Mutating a minibinder against SufU

The target is the zinc-dependent sulfurtransferase SufU from Pseudomonadota.

Target sequence: MPKPEEPLVQLYRETVLEHSRRPHNFRRLEAPQHQATGNNPLCGDQVTLYLQESDGVVTDAAFEARGCAISVASSSMLTDIVRGRPTAEVQRLAREVAESFASADGILPGDLAALAGVRHYPARVRCATLPWRTLRAALDDAREPVSTE

Starting binder sequence: MSKKRRLYVNKFASLYKDVARFNKKYPSKRAILLLDLIAKIYNYVYNGELTDGASKQIYEDAVEEFKKIKAAQ

Predicted starting complex, target first:
Amino acid sequence: MPKPEEPLVQLYRETVLEHSRRPHNFRRLEAPQHQATGNNPLCGDQVTLYLQESDGVVTDAAFEARGCAISVASSSMLTDIVRGRPTAEVQRLAREVAESFASADGILPGDLAALAGVRHYPARVRCATLPWRTLRAALDDAREPVSTE
Amino acid sequence: MSKKRRLYVNKFASLYKDVARFNKKYPSKRAILLLDLIAKIYNYVYNGELTDGASKQIYEDAVEEFKKIKAAQ
Repeated sequence: MPKPEEPLVQLYRETVLEHSRRPHNFRRLEAPQHQATGNNPLCGDQVTLYLQESDGVVTDAAFEARGCAISVASSSMLTDIVRGRPTAEVQRLAREVAESFASADGILPGDLAALAGVRHYPARVRCATLPWRTLRAALDDAREPVSTE
Repeated sequence: MSKKRRLYVNKFASLYKDVARFNKKYPSKRAILLLDLIAKIYNYVYNGELTDGASKQIYEDAVEEFKKIKAAQ
């Protein structure tokens, strides 16, 4: 992807700044059915995701975070996107979103399209994908059977 | 105002002045867009609407953008 003439304005566009300033579902859940914490050691970002599920649907999604504007905005958008969706669809999204940020032509759902500007900033791609990698970890743990073998 | 918030208020104000001085000598659309962004972020930092970590990240990215503007001169 060629670098635009105004890449920083595209990275910190108003939608991104609003989700960073006033993140949606920025709260702890006391007894979540799914939880994971993800870290980006390069910039020190940390995201903890909390999910509730009923009848194969993600019914609640919340997060706490320490880190950059990009990881907070991406987490906030994530909680909006996954609430009310079938869990299987959310699992697919978690894998596809990380790949979509890595590709110039990748599709970014909903408000996440506002983060397309990270593609011009390789270090910020990791900030944007961190919560989606964390989501995959949260769902994978809950869906794997416990085995002594 | 916390010490860290005051630090970034001052950092963004100083960066604004530097970019504006450079843009007066070497005008560019890219510098004008950076000035607009810095002014917006300054207001958010001043009003306590960004965390210290977010302020730091945006400041570092703005400094890097200014370096690119200067190199393109």

Every structure and outcome here is a computer prediction, and nothing has been measured in a laboratory.

The first mutant changes L to I at position 37 of the starting binder, our initial parent sequence. This leucine, in helix 2, rests against target L8 and Y12. Is the mutation favourable or unfavourable for binding?

Prediction: Strongly unfavourable. Isoleucine keeps target L8 but trades Y12 for V9. Its branch near the backbone may fit this helical site poorly. Leucine stays.

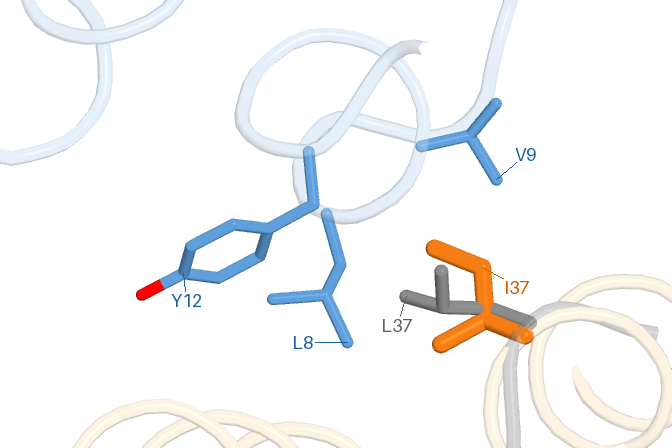
L to I at position 37 beside target L8, V9 and Y12, with the old side chain gray, the new one orange and target residues blue. Here and below, any dashes link polar atoms that lie close in one sampled model; the text follows the consensus of the predictions, so the two can differ.

Binder Y44, in helix 2, hydrogen-bonds to target E14 and lies against L17 and R21. Does Y to E at position 44 hold the target more firmly than the parent sequence does?

Prediction: No, much less firmly. No reliable bound arrangement emerges. Glutamate removes the broad ring and may be repelled by target E14.

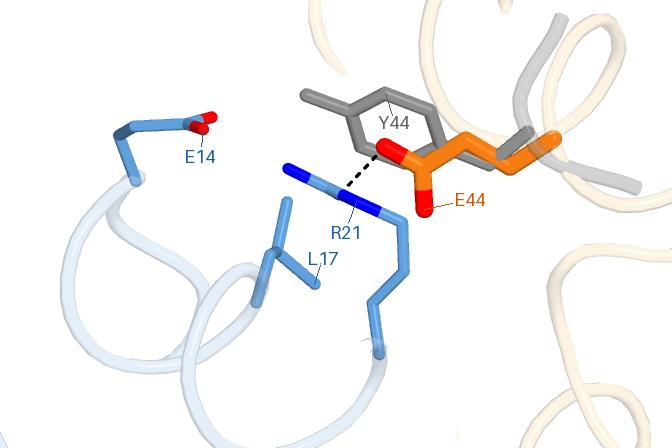
Y to E at position 44, with target E14, L17 and R21.

The next mutant puts Y to K at position 44, replacing the same ring beside target E14, L17 and R21. Is binding increased, decreased or unchanged?

Prediction: Greatly decreased. The binder cannot be placed with confidence. Since both charges fare badly, the missing tyrosine is a likelier cause than the sign of the charge.

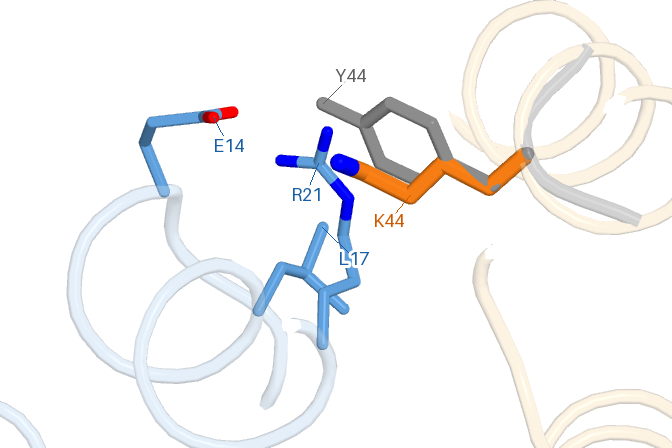
Y to K at position 44, overlaid on the parent's pose, with target E14, L17 and R21.

In helix 3, binder D61 touches target L8 and Y12, hydrogen-bonds to Y12 and forms a salt bridge with R124. Is D to Y at position 61 favourable or unfavourable for binding?

Prediction: Strongly unfavourable. The modelled complex becomes uncertain. Tyrosine cannot supply the salt bridge and is probably too bulky here.

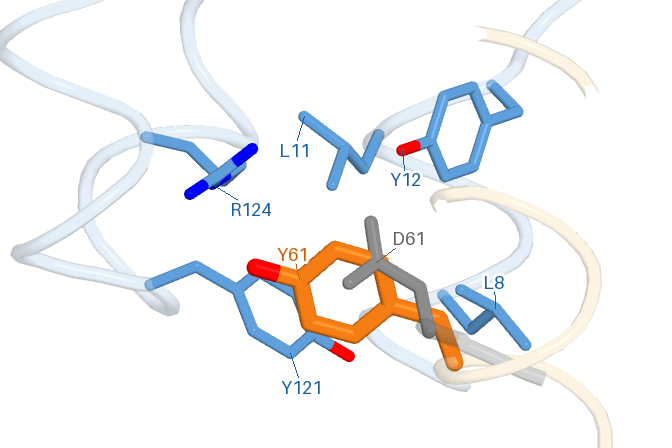
D to Y at position 61, with target L8, L11, Y12, Y121 and R124.

Return to binder Y44 and its contacts with target E14, L17 and R21. Does Y to Q at position 44 leave the target more firmly bound?

Prediction: No, far less firmly. Again there is no dependable placement. Glutamine is neutral and can hydrogen-bond, which suggests that polar contacts alone cannot replace the ring.

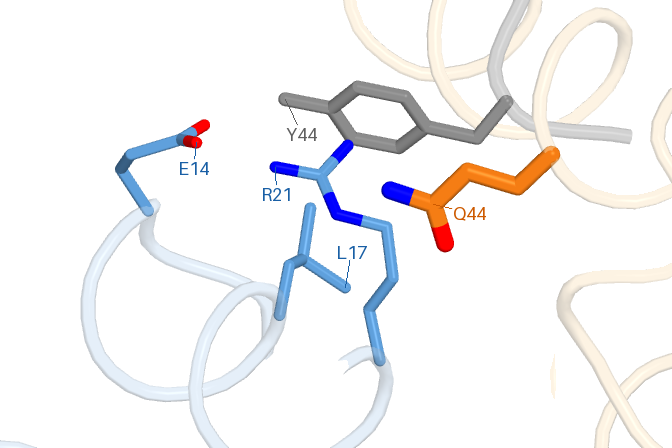
Y to Q at position 44, with target E14, L17 and R21.

Binder A62, in helix 3, only grazes target L8. How would you classify binding after A to F at position 62: increased, decreased or unchanged?

Prediction: Increased. Phenylalanine lies against target L8 and Y12, probably filling space that alanine leaves empty. Binder L37 exchanges target Y12 for V9, and binder A54 gains a backbone-to-backbone hydrogen bond with target G67. This mutant becomes the parent sequence.

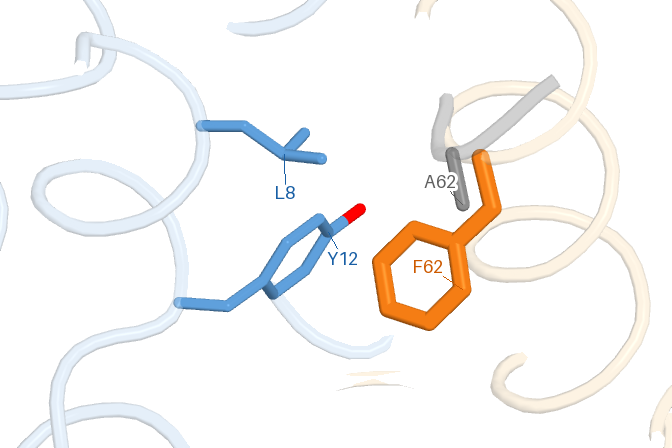
A to F at position 62, with target L8 and Y12.

In this parent sequence, binder Y44 leans on target L17 and R21. Is Y to H at position 44 favourable or unfavourable for binding?

Prediction: Strongly unfavourable. Histidine keeps target R21 but loses L17. All four replacements are consistent with a need for tyrosine's larger, less polar ring.

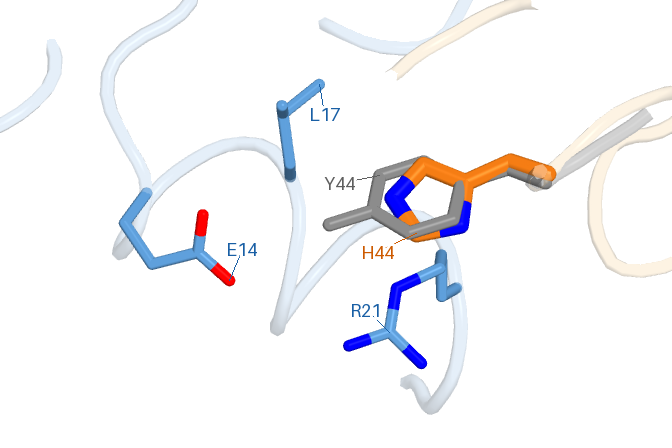
Y to H at position 44, with target E14, L17 and R21.

Binder G53, in helix 3, makes only glancing contact with target G67 and C68. Does G to R at position 53 give a firmer hold than the parent sequence?

Prediction: Yes, a firmer hold. Arginine forms a salt bridge with target D45, hydrogen-bonds to the C43 backbone and lies along R66 and G67. These gains apparently outweigh the nearby positive charge of target R66 and the loss of binder A54's backbone hydrogen bond. The mutation is carried forward.

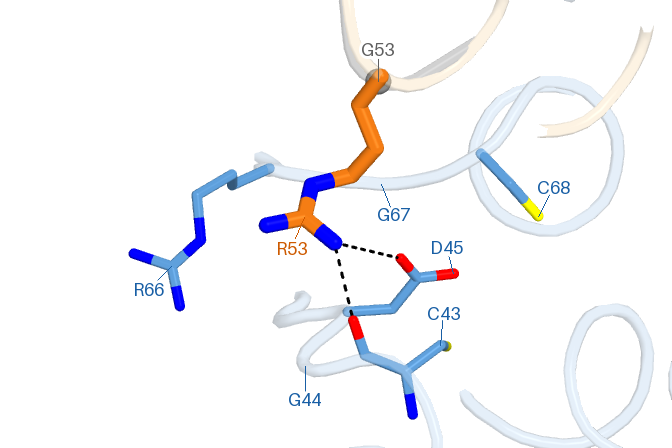
G to R at position 53, with target C43, D45, R66 and G67.

Binder R53 now reaches target C43, D45, R66 and G67. With R to Y at position 53, is binding increased, decreased or unchanged?

Prediction: Decreased. Tyrosine still covers target R66 and G67 but loses the D45 salt bridge and C43 hydrogen bond. Arginine's polar contacts therefore seem to matter beyond its bulk, and it stays.

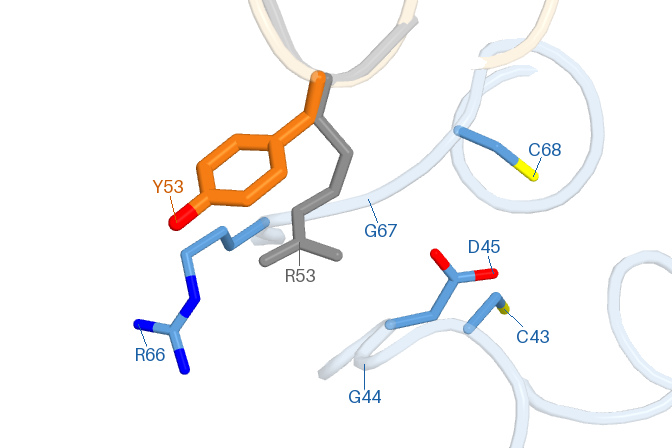
R to Y at position 53, with target C43, D45, R66 and G67.

Binder Q57, in helix 3, touches target C68 and R124 and hydrogen-bonds to Y12 and the A69 backbone. Is Q to S at position 57 favourable or unfavourable for binding?

Prediction: Favourable. Serine gives up the bond to target Y12 but keeps the C68 contact and A69 bond, while its own backbone hydrogen-bonds to target R124. Binder E60 also gains a salt bridge with that arginine, perhaps because the shorter side chain makes room. Serine joins the parent sequence.

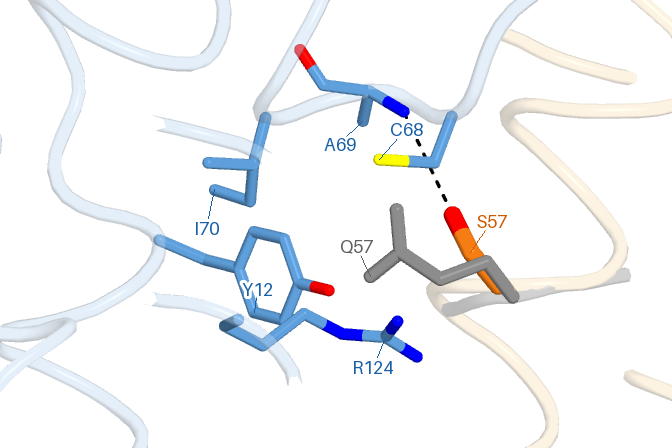
Q to S at position 57, with target Y12, C68, A69 and R124.

Binder E49, in a loop, rests against target R21 and forms a salt bridge with it. Does E to W at position 49 leave the target more firmly bound?

Prediction: No, less firmly. Tryptophan touches target R21 without pairing with its charge, and binder L50 loses contact with that arginine. A large ring seems a poor exchange for the acid, which is retained.

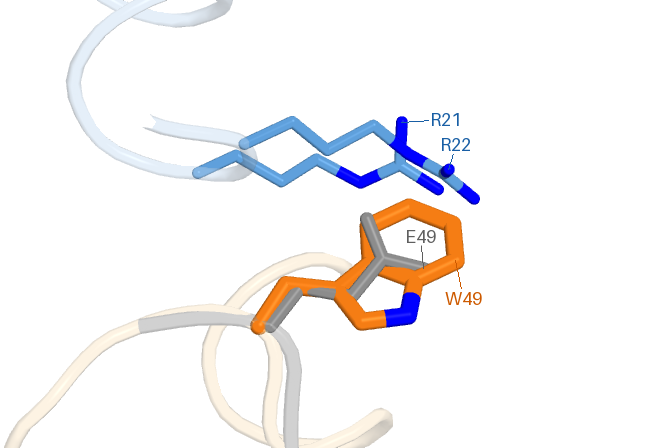
E to W at position 49, with target R21 and R22.

Binder A54, early in helix 3, sits against target A69. Does A to P at position 54 leave binding increased, decreased or unchanged?

Prediction: Essentially unchanged. Proline touches target C68 as well as A69. Binder L50 gains target S20, while binder E49 loses its packing against target R21. These changes may offset one another, and proline is often tolerated near the start of a helix. The parent sequence keeps alanine.

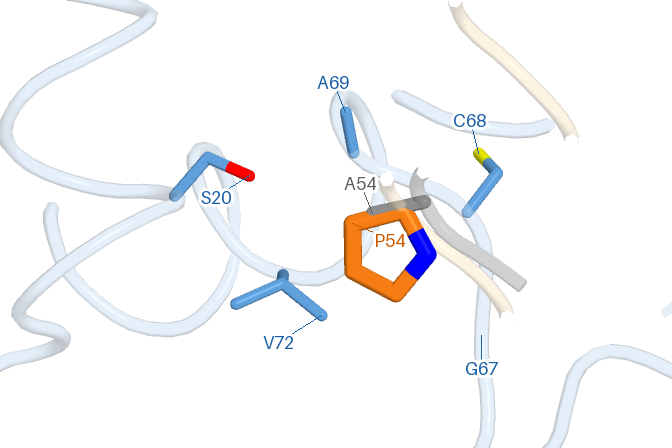
A to P at position 54, with target S20, G67, C68, A69 and V72.

The ring of binder F62 meets target L8 and Y12. Is F to Y at position 62 favourable or unfavourable for binding?

Prediction: Strongly unfavourable. Tyrosine keeps both contacts, although binder L33 and L37 lose target V9. The contacts do not readily explain so large an effect; the added hydroxyl may be hard to accommodate in a nonpolar space.

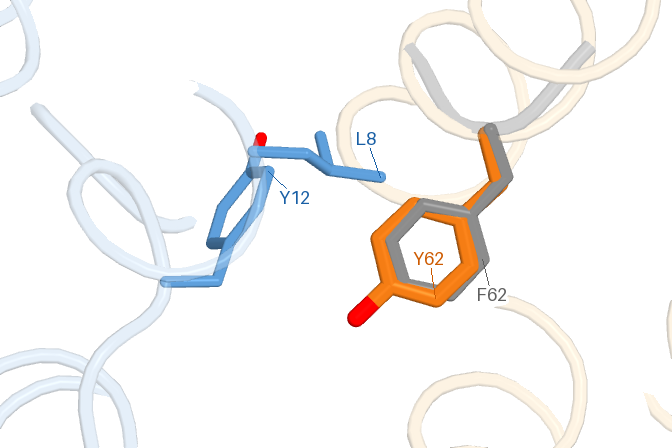
F to Y at position 62, with target L8 and Y12.

Another mutant has F to L at position 62, again replacing the ring against target L8 and Y12. Is the target held more firmly than by the parent sequence?

Prediction: No, less firmly. Leucine reaches only target L8, and binder L37 switches from target V9 back to Y12. Phenylalanine stays, probably offering the reach that alanine and leucine lack without tyrosine's polar tip.

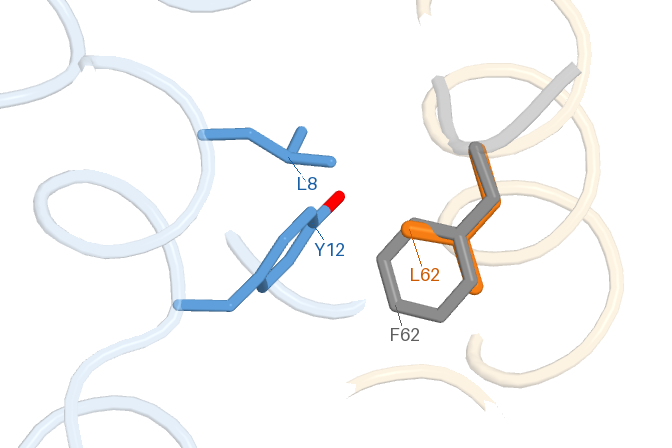
F to L at position 62, with target L8 and Y12.

Binder S57 touches target C68 and hydrogen-bonds with the A69 backbone and R124. Is binding increased, decreased or unchanged by S to P at position 57?

Prediction: Decreased. Proline keeps the contacts with target C68 and R124 but loses the A69 bond, and binder R53 and E60 lose their salt bridges. The missing hydroxyl and strain in the helix could both contribute.

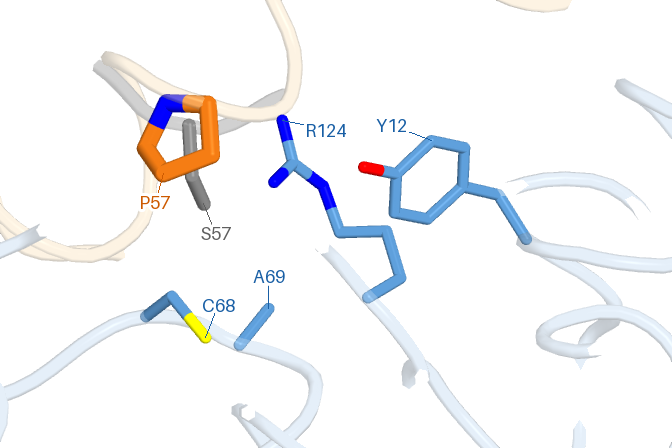
S to P at position 57, with target Y12, C68, A69 and R124.

Binder D61 touches and hydrogen-bonds to target Y12 while pairing with the charge of R124. Is D to E at position 61 favourable or unfavourable for binding?

Prediction: Strongly unfavourable. Glutamate keeps these interactions and adds packing against target R124, and binder E49 gains a salt bridge with target R22. However, binder S57 and E60 both lose their links to target R124. The extra methylene may disturb the network around that arginine.

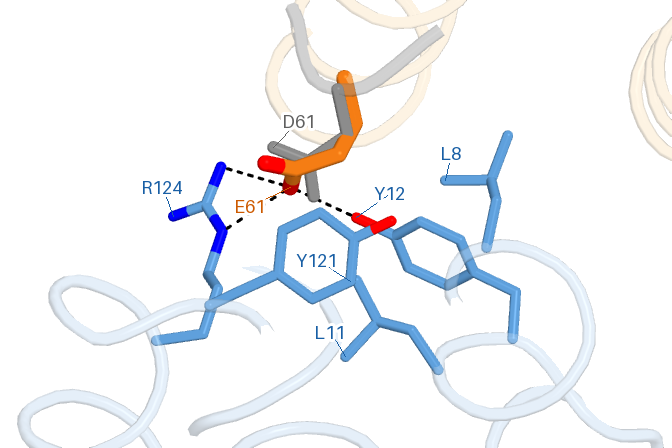
D to E at position 61, with target L8, L11, Y12, Y121 and R124.

Binder I58, in helix 3, nestles against target Y12 and A69. Does I to T at position 58 give a firmer hold on the target?

Prediction: No, a much weaker one. Threonine keeps only target Y12. Binder S57 loses target C68 and A69, and binder E60 loses its salt bridge. New contacts from binder E49 to target R22 and binder A54 to target C68 do not compensate. Isoleucine's nonpolar bulk probably helps seat this helix.

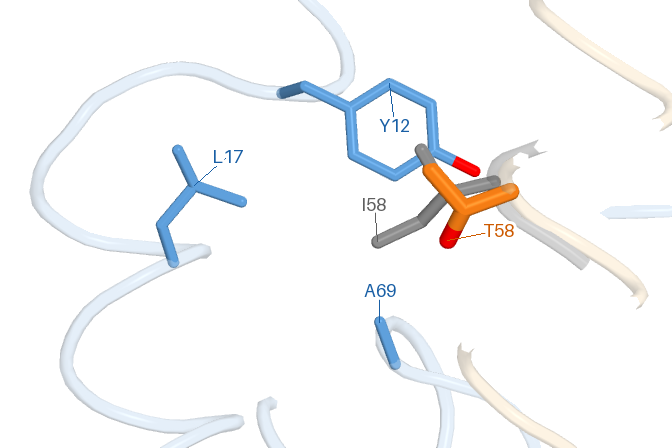
I to T at position 58, with target Y12, L17 and A69.

Binder E65, in helix 3, touches target L8 and lies near the like charge of target E6. Is binding increased, decreased or unchanged by E to K at position 65?

Prediction: Greatly decreased. Lysine finds no lasting contact, and the binder shifts. Binder L33 loses target V9, binder R53 its bridge to target D45, and binder S57 its bond to target A69. Local charge does not explain this, since lysine should relieve the repulsion.

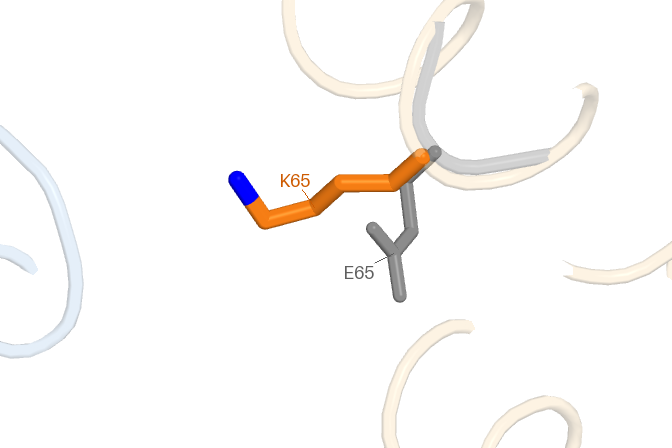
E to K at position 65, with the parent binder overlaid on the mutant's pose.

The best design overall carries A to F at position 62, G to R at position 53 and Q to S at position 57. It is predicted to bind far better than the starting binder, and its interface is modelled with confidence.

Final binder sequence: MSKKRRLYVNKFASLYKDVARFNKKYPSKRAILLLDLIAKIYNYVYNGELTDRASKSIYEDFVEEFKKIKAAQ

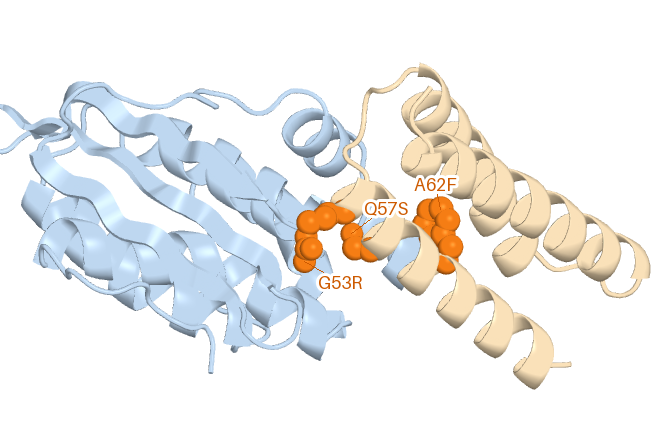
The whole final complex, with the target pale blue, the binder pale orange and side chains that differ from the start as orange spheres.

The predictions favour closely fitted nonpolar side chains against target L8, V9, Y12 and A69: leucine at binder position 37, isoleucine at 58 and phenylalanine at 62. Against target L17 and R21, they favour tyrosine at binder position 44, supported by glutamate at 49. Binder K40 pairs with target E14 and binder I41 touches target L17, though neither is tested here.

The preferred polar contacts depend on length as well as charge. Arginine at binder position 53 reaches target D45 and the C43 backbone. A small serine at binder position 57 bonds to the target A69 backbone and, with binder E60 and D61, engages target R124. Binder position 54 accepts alanine or proline, while position 65 prefers glutamate to lysine.

In the binder, the predictions argue against giving up the tyrosine at 44, trading the salt bridges at 49, 53 or 61 for aromatic bulk, putting proline at 57, or shrinking 58 or 62. They also favour caution with conservative mutations: a moved branch at 37, an extra methylene at 61 and an added hydroxyl at 62 each carry a large predicted cost.